Side-chain swaps in a minibinder against RocR

The starting design is a helical minibinder of 87 residues that lays its fourth helix across helices and a strand of the target, the arginine utilization regulatory protein RocR from Piscirickettsia. All structures and binding effects here are computed, not measured, and may be mistaken.

Target: MPHTNYKLLTANKLIAMSKYEYSLYISPLKYNIEDDINYIQQLSELLKSRLALTLLIPARKLPKKNQENEQTVLDDKILEYAYEKLTAAGRLLKISQQDLYLHTGECPYTLLEYALSYTRPDLVILPSSLSFEEEWHFYKTITDKDIPILKLTAP

Starting binder: MSAIEKARKALQKLIDKAEKNGGNAKKELEEFKKKAYEAIKELSKKDRKDLLKRVRKAVKKFKKSQGSIGKLGFRLDLTLRELERQQ

A model of the two together, with the target as the first chain:
Amino acid sequence: MPHTNYKLLTANKLIAMSKYEYSLYISPLKYNIEDDINYIQQLSELLKSRLALTLLIPARKLPKKNQENEQTVLDDKILEYAYEKLTAAGRLLKISQQDLYLHTGECPYTLLEYALSYTRPDLVILPSSLSFEEEWHFYKTITDKDIPILKLTAP
Amino acid sequence: MSAIEKARKALQKLIDKAEKNGGNAKKELEEFKKKAYEAIKELSKKDRKDLLKRVRKAVKKFKKSQGSIGKLGFRLDLTLRELERQQ
Repeated sequence: MPHTNYKLLTANKLIAMSKYEYSLYISPLKYNIEDDINYIQQLSELLKSRLALTLLIPARKLPKKNQENEQTVLDDKILEYAYEKLTAAGRLLKISQQDLYLHTGECPYTLLEYALSYTRPDLVILPSSLSFEEEWHFYKTITDKDIPILKLTAP
Repeated sequence: MSAIEKARKALQKLIDKAEKNGGNAKKELEEFKKKAYEAIKELSKKDRKDLLKRVRKAVKKFKKSQGSIGKLGFRLDLTLRELERQQ
């Protein structure tokens, strides 16, 4: 089967025909979750599924200073920004803080794998703003786990 | 004192400080992180699972709050995720 656009849906057709119990929105921090809020809210109402939000935060390694590669140094200002964005989105979408997640690491694709294993969603919602490279890597990782994908589109 | 006991003690200090000072416990969080990373390298499967369960319980409690205690909860949740990846 060529490229599986059947799993890249508009919200209204295949989503309405399926039942999902736990949906997960995943975005790298560099994109604005605010741009997607209205779409996420409409999907949440249509799906009637439990919804989680995850932001992926880049972390820097300090190789010369950090021969102890077990700890990653993360900028406190970036954490504050991520926290504020995530919790504001959670309030607007009426999502419990228990379903809000931050993940940090050097490689966003490893973080994606971990987030999927931890949350175990049956639907993944991707942000409207992904680079072409990110989109292909994310699609591969998610479809390898047989999880349907809904990619939000820019207005 | 054993590695697990040091990590548990540091976690309890963090919890106590957060409750007394409204979540202003950044120093205690960093001390717990240090102790936890050292402990996780040496712990048995059973002791690691117990430590992570205790951290998860604290995260759940703190993340229910808004403000500084909630922020501490998210920071502890990040630590929990990092520890789980060390497995």

The binder's Phe74 and Leu78 rest on a largely hydrophobic surface around the target's Leu102. On one flank, binder Lys26, Lys71 and Arg75 form salt bridges to the target's Asp76 and Glu80. On the other, binder Arg81, Glu84 and Arg85 together reach the target's His103, Thr104, Tyr114 and Tyr118. The end of helix 3 and the following loop hydrogen bond to the target's Gln97 and Gln98. Every swap is in the binder, and each mutant is compared with the running best.

1. Y37H + K60E + K63F. Tyr37 has no steady contact, Lys60 bonds through its backbone to the target's Gln98, and Lys63 bonds to target Gln97 and Leu100. Predicted binding is greatly reduced, and the model cannot place the mutant reliably. Phenylalanine cannot replace lysine's side-chain hydrogen bonds, which may be part of the cost.

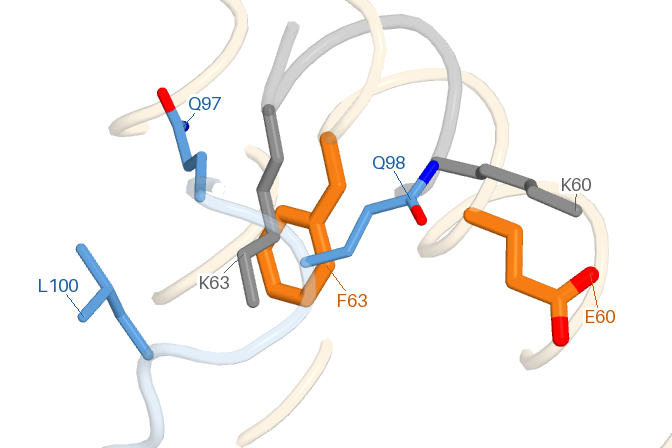
K63F and K60E near target Gln97, Gln98 and Leu100, with old side chains gray, new ones orange and target residues blue. Dashes in these pictures mark polar contacts in a single prediction; the description keeps to bonds found in a majority of the models.

2. G70I + R81E. Gly70 grazes the target's Tyr83, while Arg81 lies against target His103, Tyr114 and Tyr118 and bonds to the last. The pair is computed to be strongly unfavorable, with no trustworthy pose. Isoleucine may crowd Tyr83, or the charge reversal may suit the aromatic patch poorly.

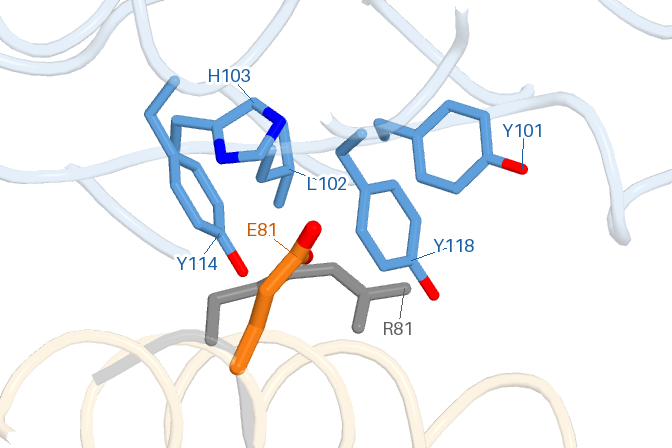
R81E, laid onto the earlier design's pose, near target His103, Tyr114 and Tyr118.

3. F74L. Phe74 nestles among the target's Tyr83, Thr87, Leu100 and Leu102. The mutant is less likely to bind, by the model, and its position is uncertain. Leucine is hydrophobic too, so the loss probably reflects the ring's size and flat shape.

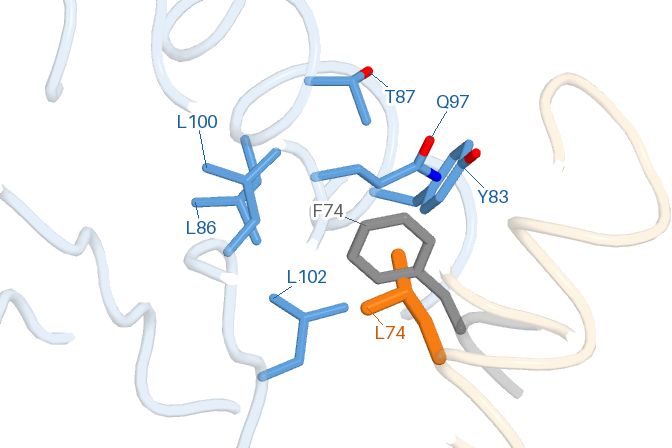
F74L among target Tyr83, Thr87, Leu100 and Leu102.

4. Y37H + K41R. Neither helix 2 residue touches the target consistently. Predicted binding is essentially unchanged, and the starting design remains the running best. The new side chains make no steady contact either, which suggests that the first mutant's trouble lay at position 60 or 63.

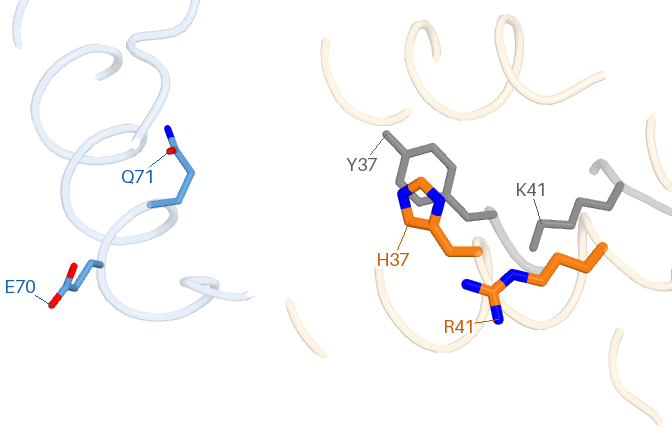
Y37H and K41R with target Glu70 and Gln71.

5. F74M + Q86N. Phe74 occupies the hollow beside the target's Tyr83, and Gln86 has no lasting partner. Predicted binding is reduced, and no dependable pose emerges. Given the leucine result, losing the ring is the likelier cause, although it is not isolated here.

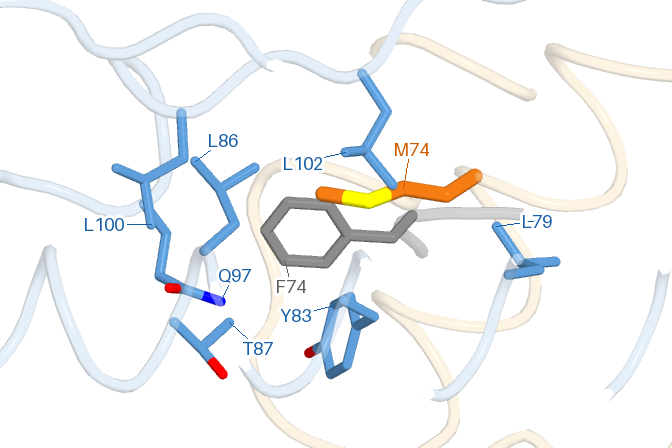
F74M near target Tyr83, Thr87, Leu100 and Leu102.

6. K60Q + K63R + L78E. The lysines bond along the target's Gln97 to Leu100 stretch, and Leu78 lies on target Leu79, Leu102, His103 and Thr104. The combination is computed to be unfavorable and docks ambiguously. A carboxylate against leucines would shed water with little compensation, making L78E the main suspect.

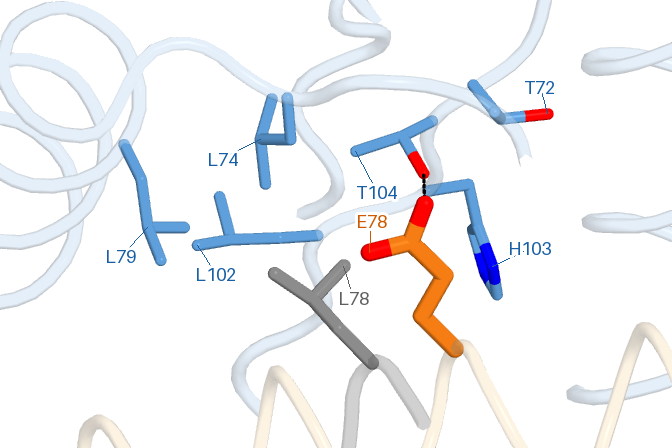
L78E near target Leu79, Leu102, His103 and Thr104.

7. R75K + D77I. Arg75 pairs with the target's Asp76 and Glu80, while Asp77 just brushes target Tyr101. By the model, this mutant is far less likely to bind, and it has no settled pose. Lysine may span the acids less well, or position 77 may need a small polar group.

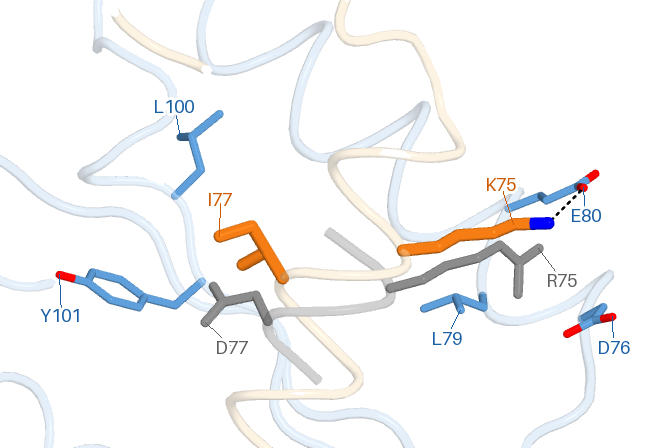
R75K and D77I with target Asp76, Glu80 and Tyr101.

8. G70F. Gly70 makes only glancing contact with the target's Tyr83. Predicted binding is reduced, and the placement becomes unreliable. Together with the earlier isoleucine, this suggests there is little room for a side chain here.

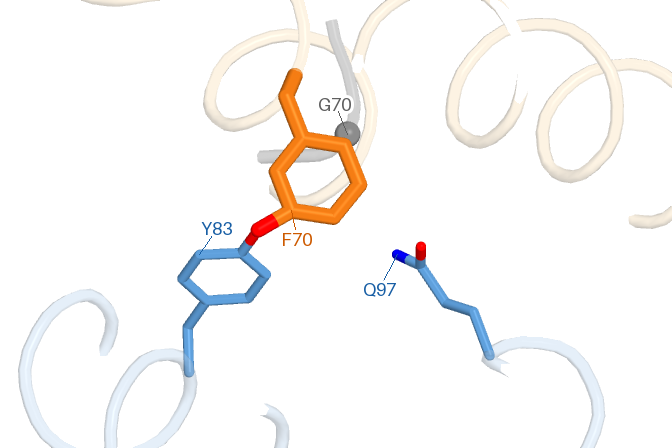
G70F near target Tyr83 and Gln97.

9. L78W + R81V + R85Q. Leu78 covers the target's Leu102 and its neighbors, Arg81 meets the aromatic patch, and Arg85 bonds to the backbone of target Thr104 while leaning on Tyr114. The set is computed to be unfavorable, leaving the pose in doubt. Tryptophan may be too large, and valine cannot form side-chain hydrogen bonds, but the effects cannot be separated.

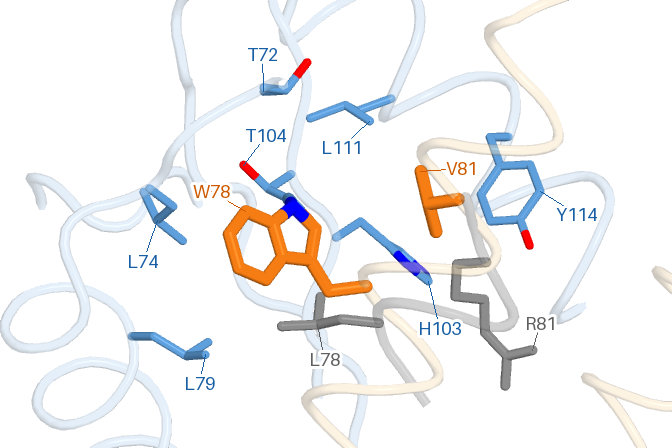
L78W and R81V near target Leu79, His103, Thr104 and Tyr114.

10. R81Q. Arg81 lies against the target's His103, Tyr114 and Tyr118 and bonds to Tyr118. Predicted binding is greatly improved, and this becomes the running best. Gln81 keeps that packing and hydrogen bonds to target His103 and the backbone of Leu102, while binder Asp77 takes over the bond to Tyr118. A neutral amide can both donate and accept, and its length apparently suits the target's strand.

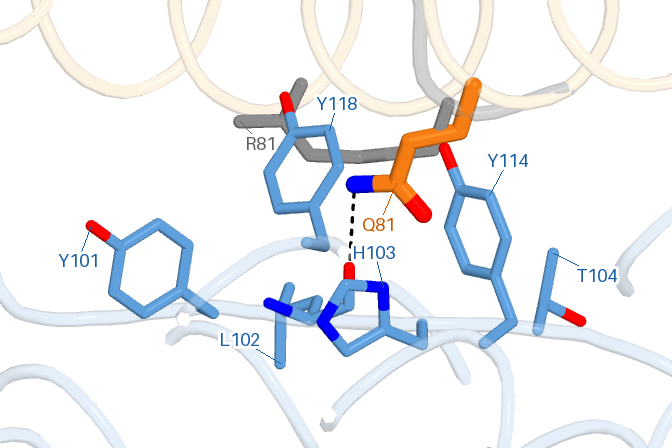
R81Q among target Leu102, His103, Tyr114 and Tyr118.

11. K64D + R75Y. Lys64 skims the target's Gln98, and Arg75 now pairs with target Asp76 and rests on Leu79. The mutant is more likely to bind, by the model, so both swaps carry forward. Asp64 hydrogen bonds to Gln98, Tyr75 covers Leu79 and bonds to target Glu80, and binder Phe74 gains contact with target Gln97. A ring with a hydroxyl seems well suited to this border between hydrophobic and acidic surface, though either swap could supply the gain.

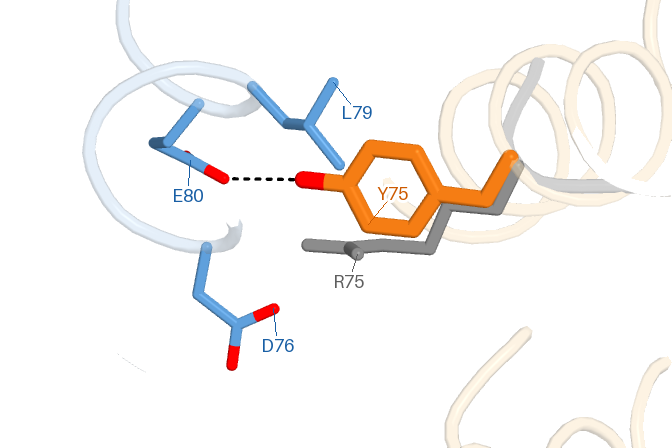
R75Y with target Asp76, Leu79 and Glu80.

12. D64Y + L78K + E84I. Asp64 bonds to the target's Gln98, Leu78 sits on target Leu102, His103 and Thr104, and Glu84 bonds to target Tyr114. Predicted binding falls sharply, and the model finds no convincing arrangement. As with glutamate, burying a charge at 78 is a plausible cause, and losing Asp64 may add to it.

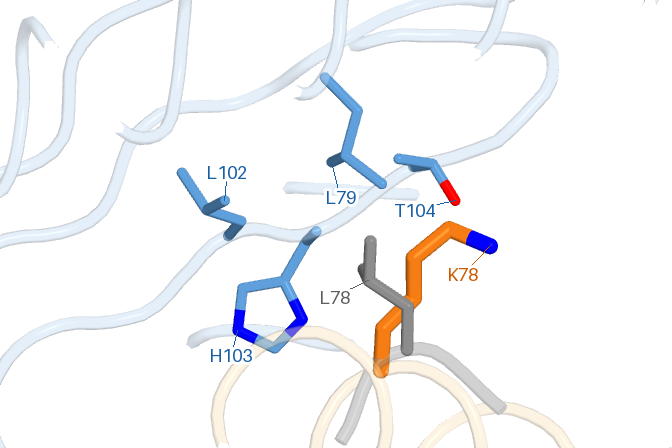
L78K near target Leu102, His103 and Thr104.

13. D77N + Q81D. Asp77 bonds to the target's Tyr118, and Gln81 to target His103 and the Leu102 backbone. The pair is computed to be very unfavorable. Asn77 scarcely reaches Tyr118, and Asp81 bonds to His103 and target Tyr114 but loses the backbone. Binder Arg56 gains a bond to Tyr114, while Phe74 leaves target Thr87 and Gln97. Aspartate cannot donate a hydrogen bond as glutamine does, and the changes may shift the whole helix.

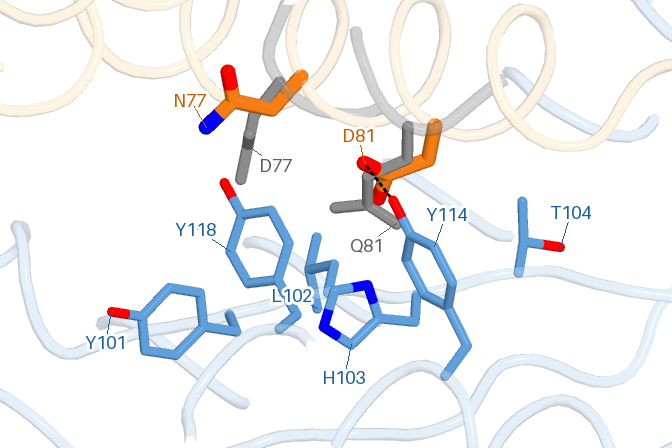
Q81D and D77N near target Leu102, His103, Tyr114 and Tyr118.

14. L78I + E84I + Q86N. Leu78 lies on the target's Leu102, His103 and Thr104, Glu84 bonds to target Tyr114, and Gln86 has no steady partner. Predicted binding is improved, and all three swaps join the running best. Ile78 keeps Leu102 and Thr104, Ile84 settles against target Tyr118, and Asn86 grazes target Glu70. Binder Lys63 loses its bond to the target's Gln97 backbone, and Gln81 its contact with Tyr114. New hydrophobic packing may outweigh these losses, but no one swap can be credited.

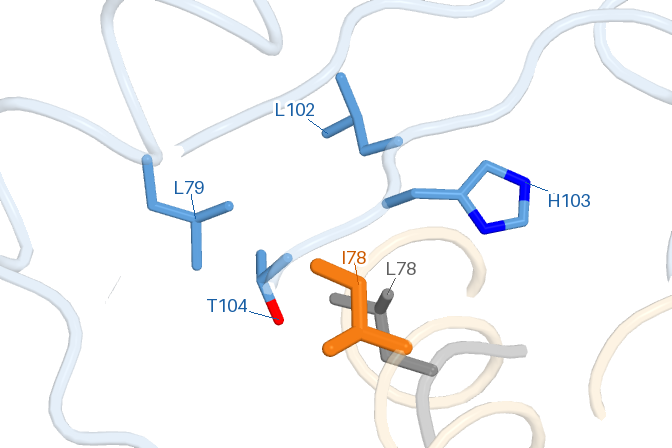
L78I near target Leu102, His103 and Thr104.

15. D77W. Asp77 both touches and hydrogen bonds to the target's Tyr118. The model makes this mutant much less likely to bind and cannot position it with confidence. The indole probably breaks that bond and crowds the site, in keeping with the losses in mutants carrying isoleucine or asparagine here.

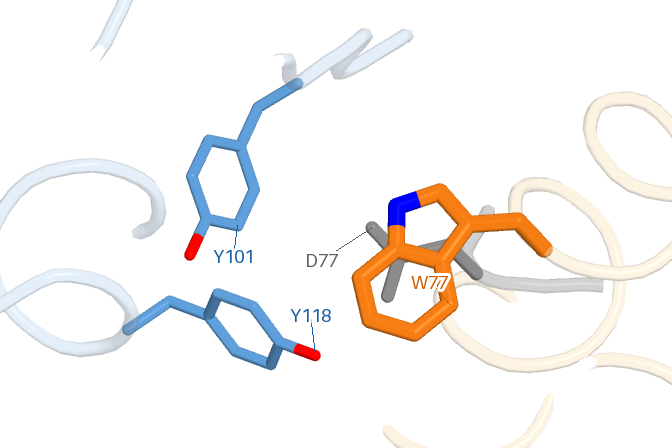
D77W with target Tyr101 and Tyr118.

16. D64E + K71H + F74W. Asp64 bonds to the target's Gln98, Lys71 pairs with target Glu80 and lies along Tyr83, and Phe74 fills its hollow. Predicted binding is greatly reduced, with no reliable pose. Tryptophan may overfill the hollow, and the shorter, mostly neutral histidine probably gives up the salt bridge.

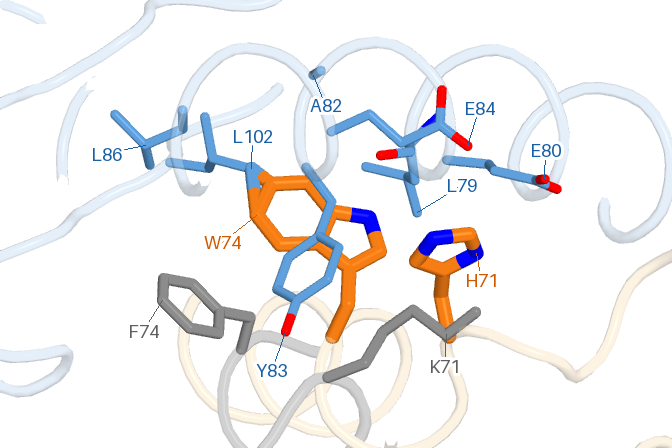
F74W and K71H near target Glu80, Tyr83 and Leu102.

17. K63Y + K71L. Lys63 contacts the target's Gln97 and Gln98 and bonds to its Leu100 backbone, while Lys71 pairs with target Glu80. The change is computed to be strongly unfavorable, and the pose is unresolved. Both swaps remove an amine that has a polar partner, so either could account for it.

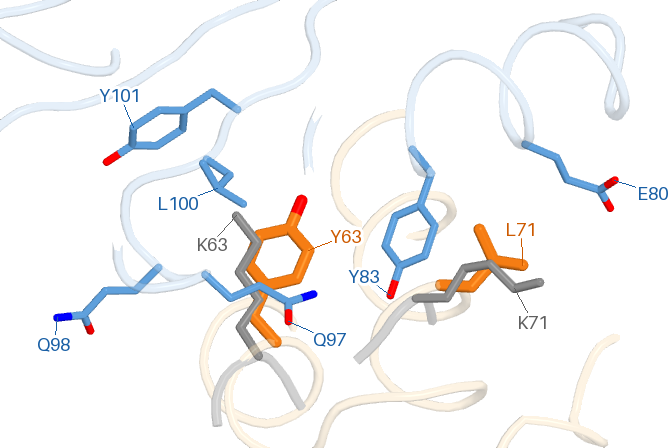
K63Y and K71L with target Glu80, Tyr83, Gln97 and Leu100.

The best design overall is mutant 14, which carries K64D + R75Y + L78I + R81Q + E84I + Q86N. It is far more likely to bind than the start, by the model, and its interface is predicted with confidence.

Final binder: MSAIEKARKALQKLIDKAEKNGGNAKKELEEFKKKAYEAIKELSKKDRKDLLKRVRKAVKKFKDSQGSIGKLGFYLDITLQELIRNQ

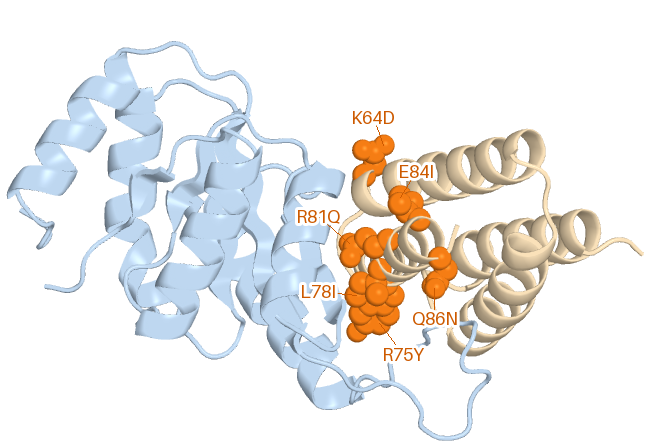
The final complex, with the target pale blue, the binder pale orange and side chains that differ from the start as orange spheres.

Against this target, the predictions favor a snug hydrophobic center with well-matched polar groups around it. The binder's center is phenylalanine at 74, beside the target's Tyr83 and Leu100, and isoleucine or leucine at 78, on its Leu102. The clearest gain is glutamine at 81, bonding to the target's strand, accompanied by aspartate at 77 for target Tyr118. With less certainty, since they were changed in groups, the predictions favor Asp64, Tyr75 and Ile84, and keeping Lys63, Lys71 and Arg85. They argue against bulk at 70 or 77 and a smaller side chain at 74, and more tentatively against tryptophan at 74 or 78, charge at 78 and an acid at 81.